Mutating a minibinder against a putative acyltransferase from Abyssicoccus albus

The target was a putative GNAT family N-acyltransferase from Abyssicoccus albus, or possibly one domain of it. Its binding site was mostly helical, with an adjoining loop, and presented aromatic and aliphatic side chains alongside polar and charged ones.

Target sequence: MSNKVQQANTFVLFGHCVRIRFEVFVMEQNVPSHEELTGQEDEFIHFIAQDTTSKDYIGTALYEVIDDQIIHIRRVAVSKSHRNQGIGQMLIDYIEQFARTKGFKVSELDAQVQAIPFYEKLGYVVDSDVFLDAGIEHRTMKKDLQ

Starting 67-residue minibinder: MSDEEAYREAMAVVSFLIAQAYKKGNMTDENLEFLERFIRETITNPELADAAVDEVRSRFRRLRARQ

The two are predicted to dock like this:
């Protein structure tokens, strides 16, 4: 049961990121594909998690560069069969270290309010009032990358 | 999701991926095989999956020939 995360910097790796997002957001959560996939995918840095025993790709996340100091993590998705195994944390930890090596100082994300305790355990701190996105309450959270 | 909706959504994703491959000069046989697998894993109706694969192969090869 070993997993690894890497930047998805080939067509096939990117294609698996898109497949996982399709399975999670489009198929499970009924997000229309045109809302899930935008013309901005080339502007994002994509990451993928692989189960190295089965060779299956099982999780993905991305970040957007906000400015030369700040990234914003989005689209964290883990395949249904591999949830609750720490893969989401693994993706976030990898992205933070990757961003550190690129000189970024802050990581931010938008958390559903019930997920705030999870991100607090990862070192994130709430940094906004509550706002609605698709009718669900969210708050922006930030973490210093050091 | 109905068979028609699954077909429509999967083909929208595949069209996006073909455009990405074309833009980056990645119109390889390996990438076409990936798109075919994506279709067969996503579209469970076998007749619709066969039709989608045929359409994707034709479109992919036609675009590749223009590079």
């Amino acid at each position: 049961m070993s997993n690894k995360v890497q930047q998805a910097n080939t067509f096939v790796l990117f294609g698996h990121c898109v497949r996982i997002r399709f399975e999670v957001f489009v198929m499970e959560q009924n997000v229309p594909s045109h809302e899930e996939l935008t013309g901005q995918e080339d502007e994002f840095i994509h990451f993928i998690a692989q189960d190295t025993t089965s060779k299956d790709y099982i999780g993905t996340a991305l970040y957007e560069v906000i400015d030369d100091q700040i990234i914003h993590i989005r689209r964290v998705a883990v395949s249904k069969s591999h949830r609750n195994q720490g893969i989401g944390q693994m993706l976030i930890d990898y992205i933070e270290q990757f961003a550190r090596t690129k000189g970024f100082k802050v990581s931010e994300l938008d958390a559903q309010v019930q997920a705030i305790p999870f991100y607090e355990k990862l070192g994130y701190v709430v940094d906004s009032d509550v706002f609605l996105d698709a009718g669900i309450e969210h708050r922006t959270m930030k973490k210093d990358l050091q | 999701m109905s068979d028609e909706e699954a077909y429509r959504e999967a083909m929208a994703v595949v069209s996006f991926l073909i455009a990405q491959a074309y833009k980056k000069g990645n119109m390889t046989d390996e990438n076409l095989e990936f798109l075919e697998r994506f279709i067969r894993e996503t579209i469970t109706n076998p007749e619709l999956a066969d039709a989608a694969v045929d359409e994707v192969r034709s479109r992919f090869r036609r675009l590749r020939a223009r590079q």

The binder met the site mainly through its first two helices, and each round mutated the best design so far. All structures and effects on binding described here were predicted by computer, and none was measured in an experiment.

In round 1, A10V made predicted binding stronger. The alanine, in the binder's first helix, had only grazed target F22, whereas valine rested against the ring. The added nonpolar contact probably explained the gain, and V10 was kept.

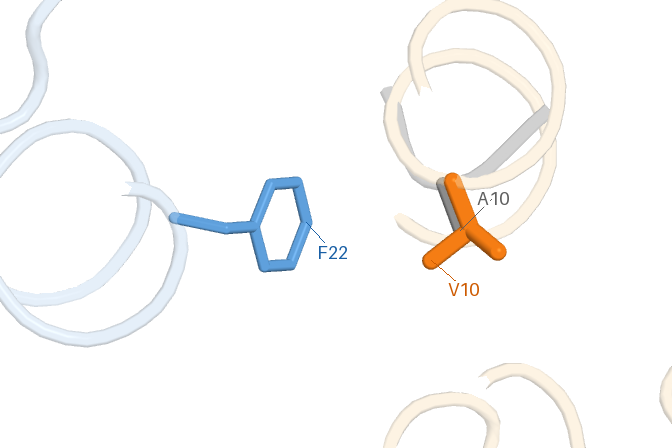
A10V beside target F22, with the old side chain in gray, the new one in orange and target residues in blue. Here and below, any dashes link polar atoms that lie close in one sampled model; the text counts only contacts that most of the models share.

Round 2 tried F34L in the second helix, and predicted binding was much weaker. Phenylalanine had covered target V12, G15 and H16, but leucine held only H16. Glycine leaves a flat patch on a helix, which a broad ring may cover better than a branched chain. F34 stayed.

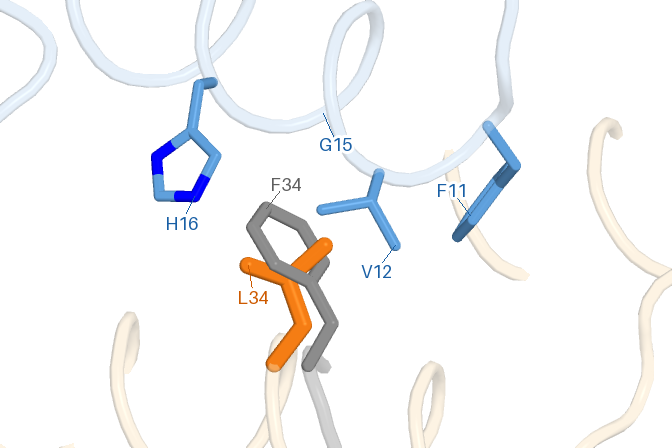
F34L with target F11, V12, G15 and H16.

A12Y/V13A, in round 3, strengthened predicted binding. Tyrosine lay against target S33 and H34, where alanine had scarcely reached S33. At binder position 13, alanine gave up target L37 but kept F22, and binder L17 gained contact with target G15. Neither mutation could be credited alone, and both were carried forward.

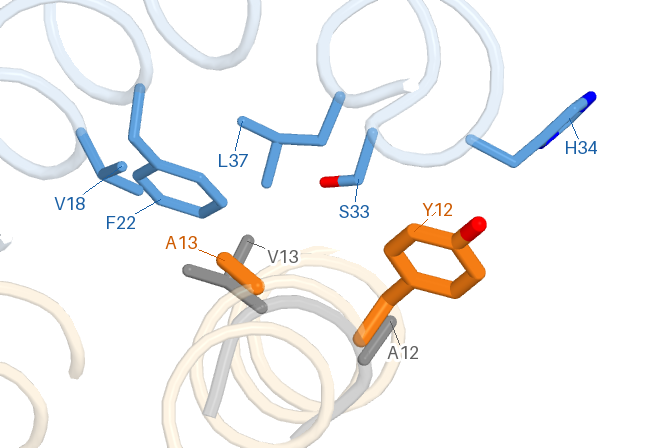
A12Y/V13A with target V18, F22, S33, H34 and L37.

Round 4 introduced E9K/E41L, which left predicted binding much weaker. Binder E9 had lain against target F22 and V26 and hydrogen-bonded to S33, while binder E41 had only brushed target R19. The variant could not be placed reliably on the target and was dropped. Losing the hydrogen bonds of E9 was a plausible but unproven cause.

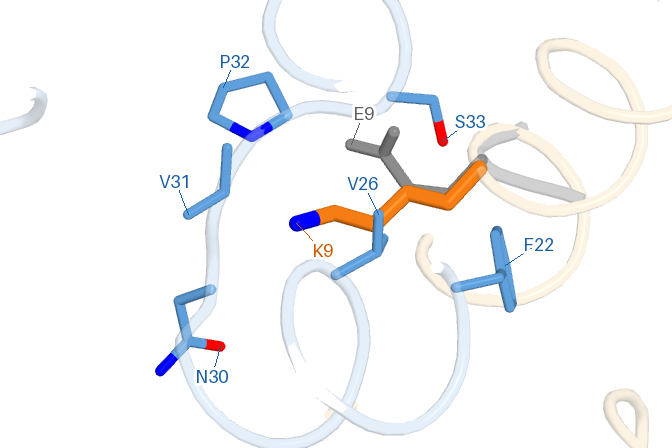
E9K laid onto the earlier design's pose, near target F22, V26, P32 and S33.

With F38V in round 5, predicted binding weakened. The ring, on the second helix, had contacted target R19 and F22, whereas valine made no consistent contact. It was probably too short to reach them, and F38 was retained.

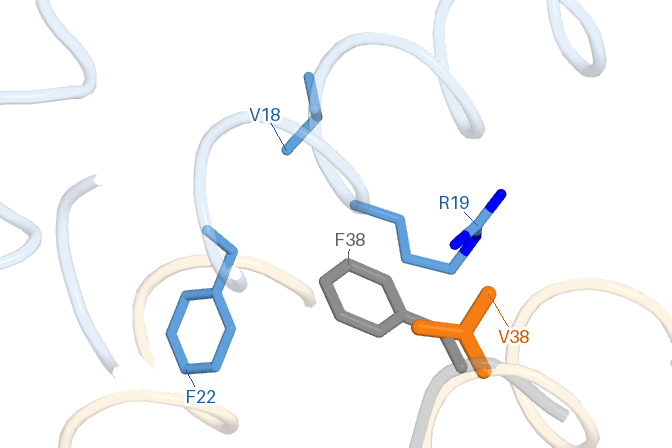
F38V with target V18, R19 and F22.

In round 6, A21V gave weaker predicted binding and was discarded. Both side chains touched target F11, but binder L17 lost its contact with target G15. Extra bulk at position 21 may have held the first helix slightly away from the surface.

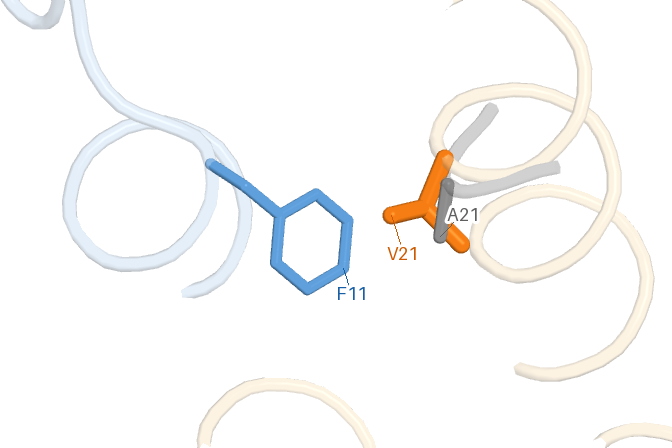
A21V beside target F11.

Round 7 tested E9M/F38N, and predicted binding became much weaker. Methionine met target F22 and M27 but lacked the glutamate's hydrogen bonds to S33. Asparagine lost target F22 and hardly reached R19, and binder V10 and T42 also parted from target F22. Either mutation could have done the damage, and neither was kept.

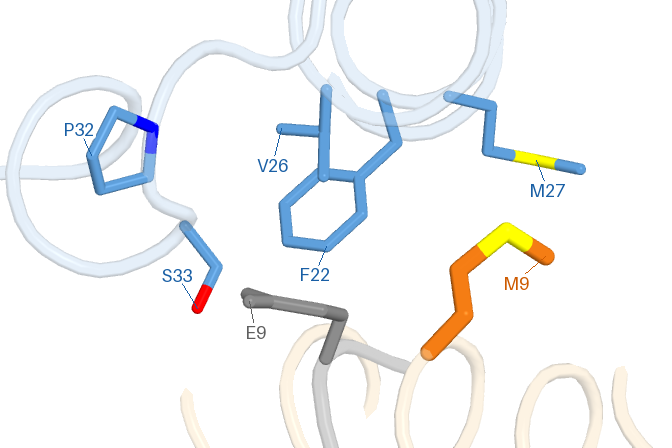
E9M with target F22, V26, M27, P32 and S33.

L17I/Q20D made predicted binding much weaker in round 8. Leucine, in the first helix, had nestled among target F11, F14, G15 and V18, while isoleucine reached only F11 and V18. Aspartate touched target F14, but replaced a hydrogen bond to target D42 with a nearby like charge. Poorer fit and repulsion may both have contributed, and the pair was rejected.

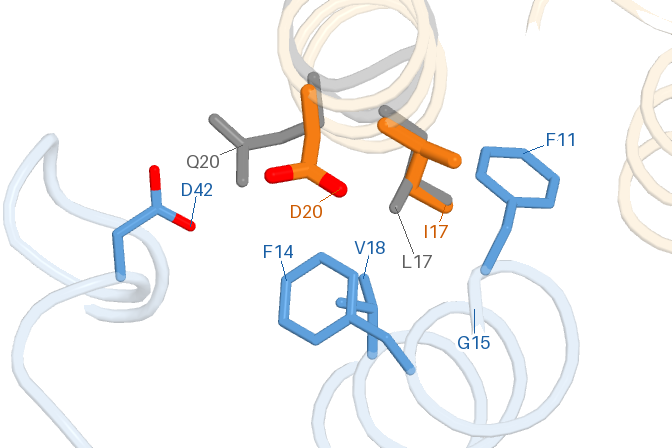
L17I/Q20D with target F11, F14, G15, V18 and D42.

Round 9 brought L17V/T42R, with much weaker predicted binding. Valine lost target F14 and G15. Arginine exchanged the threonine's contact with target F22 for a salt bridge to target E23, but also lay against the positively charged target R19. Any benefit from the bridge was evidently outweighed, and the variant was set aside.

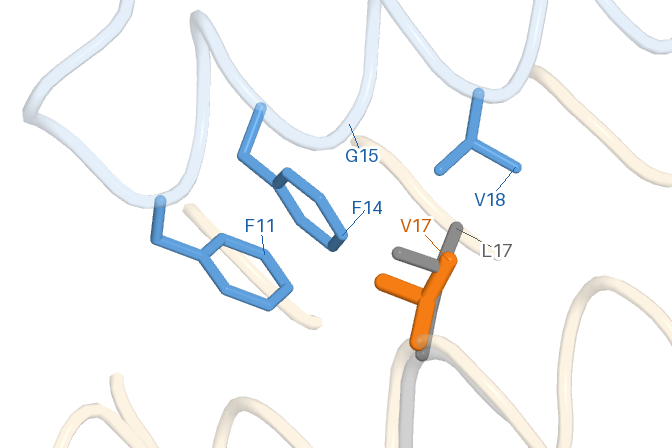
L17V with target F11, F14, G15 and V18.

In round 10, Y12K/F34S greatly weakened predicted binding. Lysine lost target H34 and only skimmed S33, while serine left target G15 and H16 and scarcely reached V12. Binder E9 also lost some of its hydrogen bonding to target S33. A new salt bridge from binder E41 to target R19 apparently could not compensate, so both aromatic residues stayed.

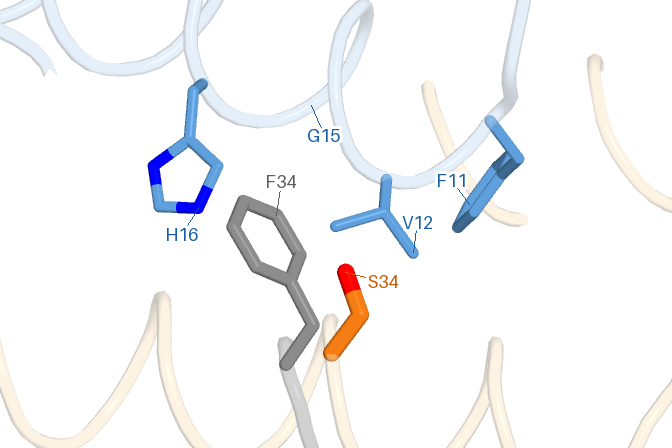
F34S with target F11, V12, G15 and H16.

F16Q/A21L followed in round 11, and predicted binding was weaker. Phenylalanine had spanned target F14, L37 and E41, whereas glutamine made only glancing contact with L37 and G39. Leucine still met target F11, but binder L17 lost target G15, as it had with A21V. The lost ring and the added bulk were both plausible causes, and the pair was dropped.

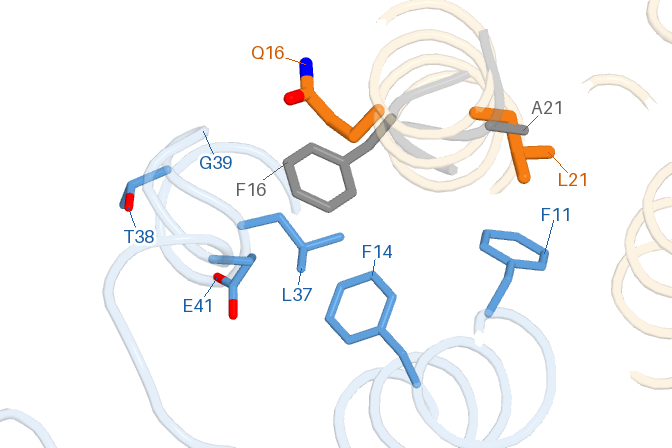
F16Q/A21L with target F11, F14, L37, G39 and E41.

Round 12 tested L17V alone, which made predicted binding much weaker. Contact with target F14 and G15 again disappeared, although binder Y12 gained a hydrogen bond to the backbone of target L37. This mutation was therefore sufficient for a loss like that in round 9. Valine and isoleucine branch next to the backbone, and leucine's more distant branch seemed to fill the site better. L17 remained.

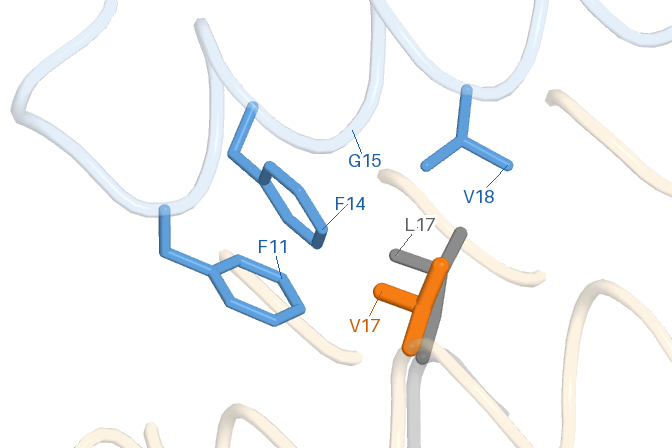
L17V among target F11, F14, G15 and V18.

In round 13, A6L/K24H produced stronger predicted binding. Leucine reached target F22 from a first-helix position that had made no consistent contact. At the other end of that helix, histidine replaced the lysine's salt bridge to target D42 with a hydrogen bond. Fuller burial of target F22 may have helped, but the two effects were not separated. This variant became the best design so far.

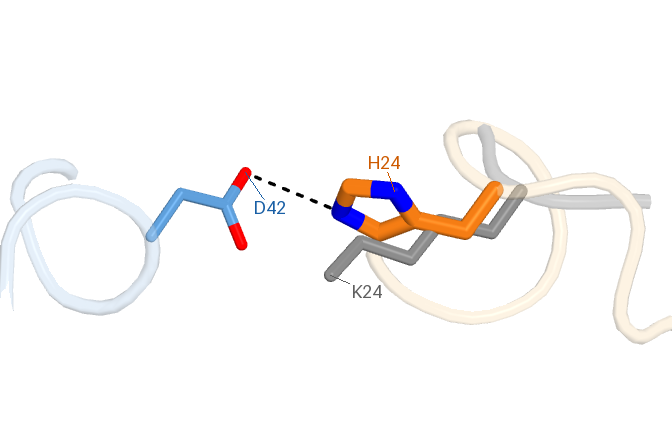
K24H beside target D42.

Round 14 tried E9F/A13L, and predicted binding was much weaker. Phenylalanine kept target F22 but lost V26 and the hydrogen bonds to S33. Leucine gained target V18, yet binder L17 lost that same residue, and binder L6 and V10 lost target F22. This suggested crowding as well as lost polar contacts, and neither mutation was adopted.

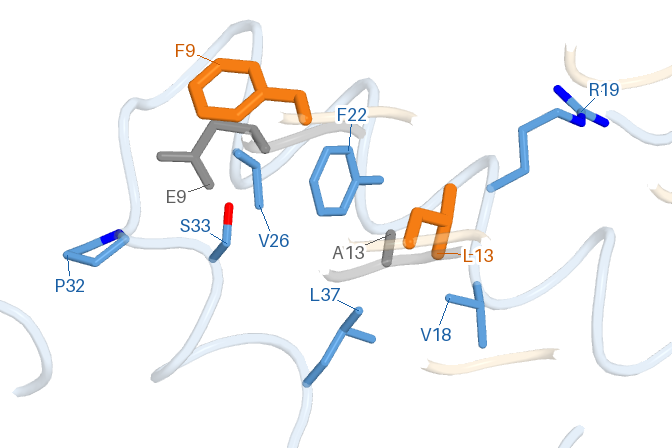
E9F/A13L with target V18, F22, V26, S33 and L37.

With E9S/L17I in round 15, predicted binding weakened greatly. Serine touched target F22 but, although polar, was apparently too short to bond to S33 or reach V26. Isoleucine again missed target F14 and G15. The loss could not be divided between the two, and both were discarded.

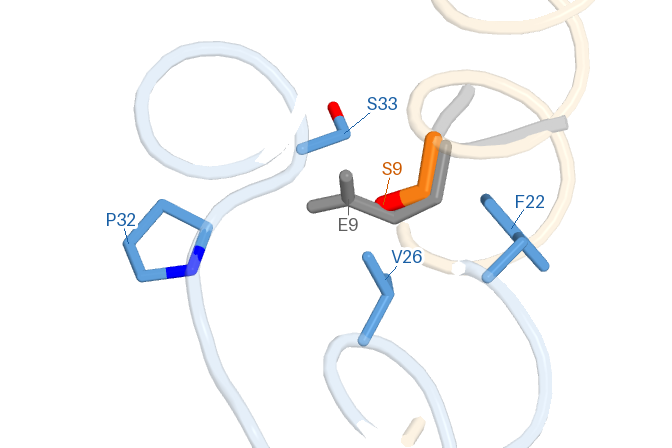
E9S with target F22, V26, P32 and S33.

A13G/F38L, in round 16, left predicted binding about the same. Both positions lost target F22, as did binder L6, though L38 stayed against target R19. Leucine may have preserved useful reach that valine lacked in round 5, but the contacts did not explain why the losses cost so little. The best design so far was unchanged.

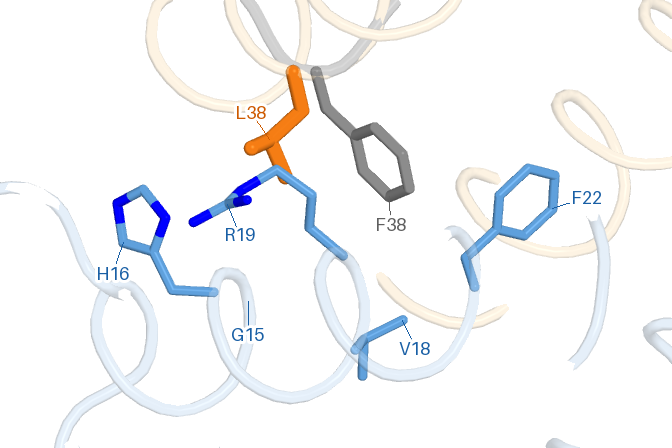
F38L with target G15, H16, V18, R19 and F22.

Round 17 introduced Y12I, with essentially no change in predicted binding. Isoleucine lay against target S33 and H34 as tyrosine had, suggesting that nonpolar bulk served here without a ring or hydroxyl. Y12 was retained.

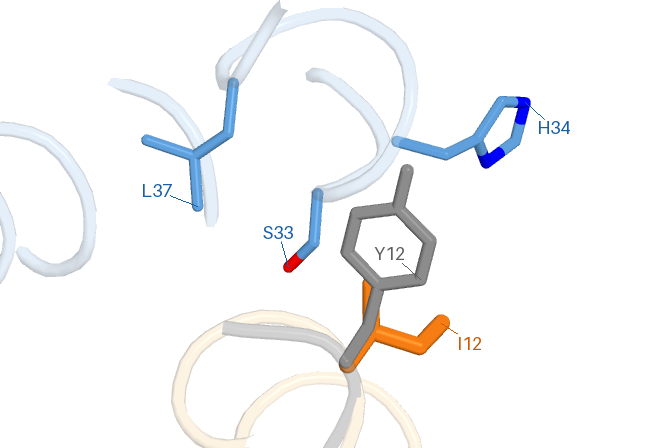
Y12I with target S33, H34 and L37.

In round 18, Y12W/L17F made predicted binding weaker. Tryptophan kept the tyrosine's contacts and added a hydrogen bond to the backbone of target S33. Phenylalanine held target F11 and G15 but lost F14 and V18. A poorer fit at position 17 would agree with earlier rounds, although the pairing left the cause uncertain. The variant was not kept.

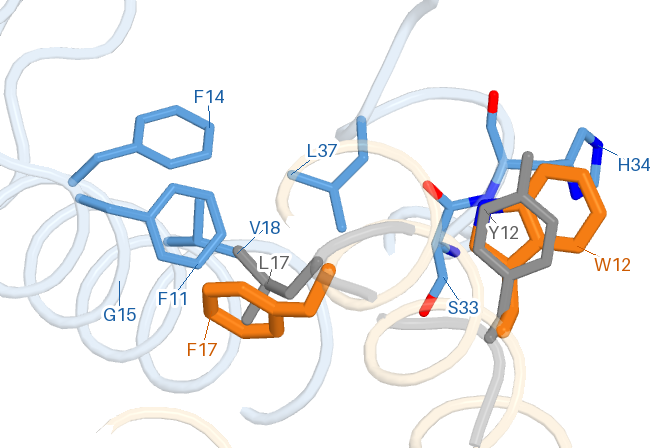
Y12W/L17F with target F11, F14, G15, V18, S33 and H34.

The best design overall came from round 13 and carried A6L/A10V/A12Y/V13A/K24H. Its predicted binding was much stronger than that of the starting design, and its interface was modelled with confidence.

Final sequence: MSDEELYREVMYAVSFLIAQAYKHGNMTDENLEFLERFIRETITNPELADAAVDEVRSRFRRLRARQ

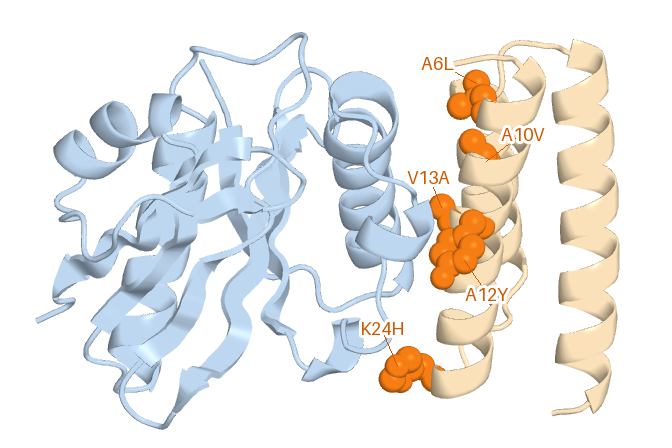
The final complex, with the target in pale blue, the binder in pale orange and the side chains of A6L/A10V/A12Y/V13A/K24H as orange spheres.

The predictions favored a binder that surrounded target F22 with nonpolar side chains: valine at position 10, leucine at 6 (tested only with H24) and a small residue at 13. Position 38 suited a hydrophobic side chain long enough to reach target R19. Further along the site, they favored leucine at 17 among target F11, F14, G15 and V18, alanine at 21 against target F11, and phenylalanine at 34 over target G15 and H16.

Evidence mostly from paired mutations also supported glutamate at 9 to hydrogen-bond with target S33, tyrosine or isoleucine at 12 against target S33 and H34, and phenylalanine at 16 against target F14 and L37. Target D42 was met by the hydrogen-bonding or positive side chains of binder Q20, K23 and H24. The predictions argued against early branching at 17, a smaller side chain at 34, a short one at 38 and added bulk at 21, and less directly against replacing E9 or placing a negative charge beside target D42.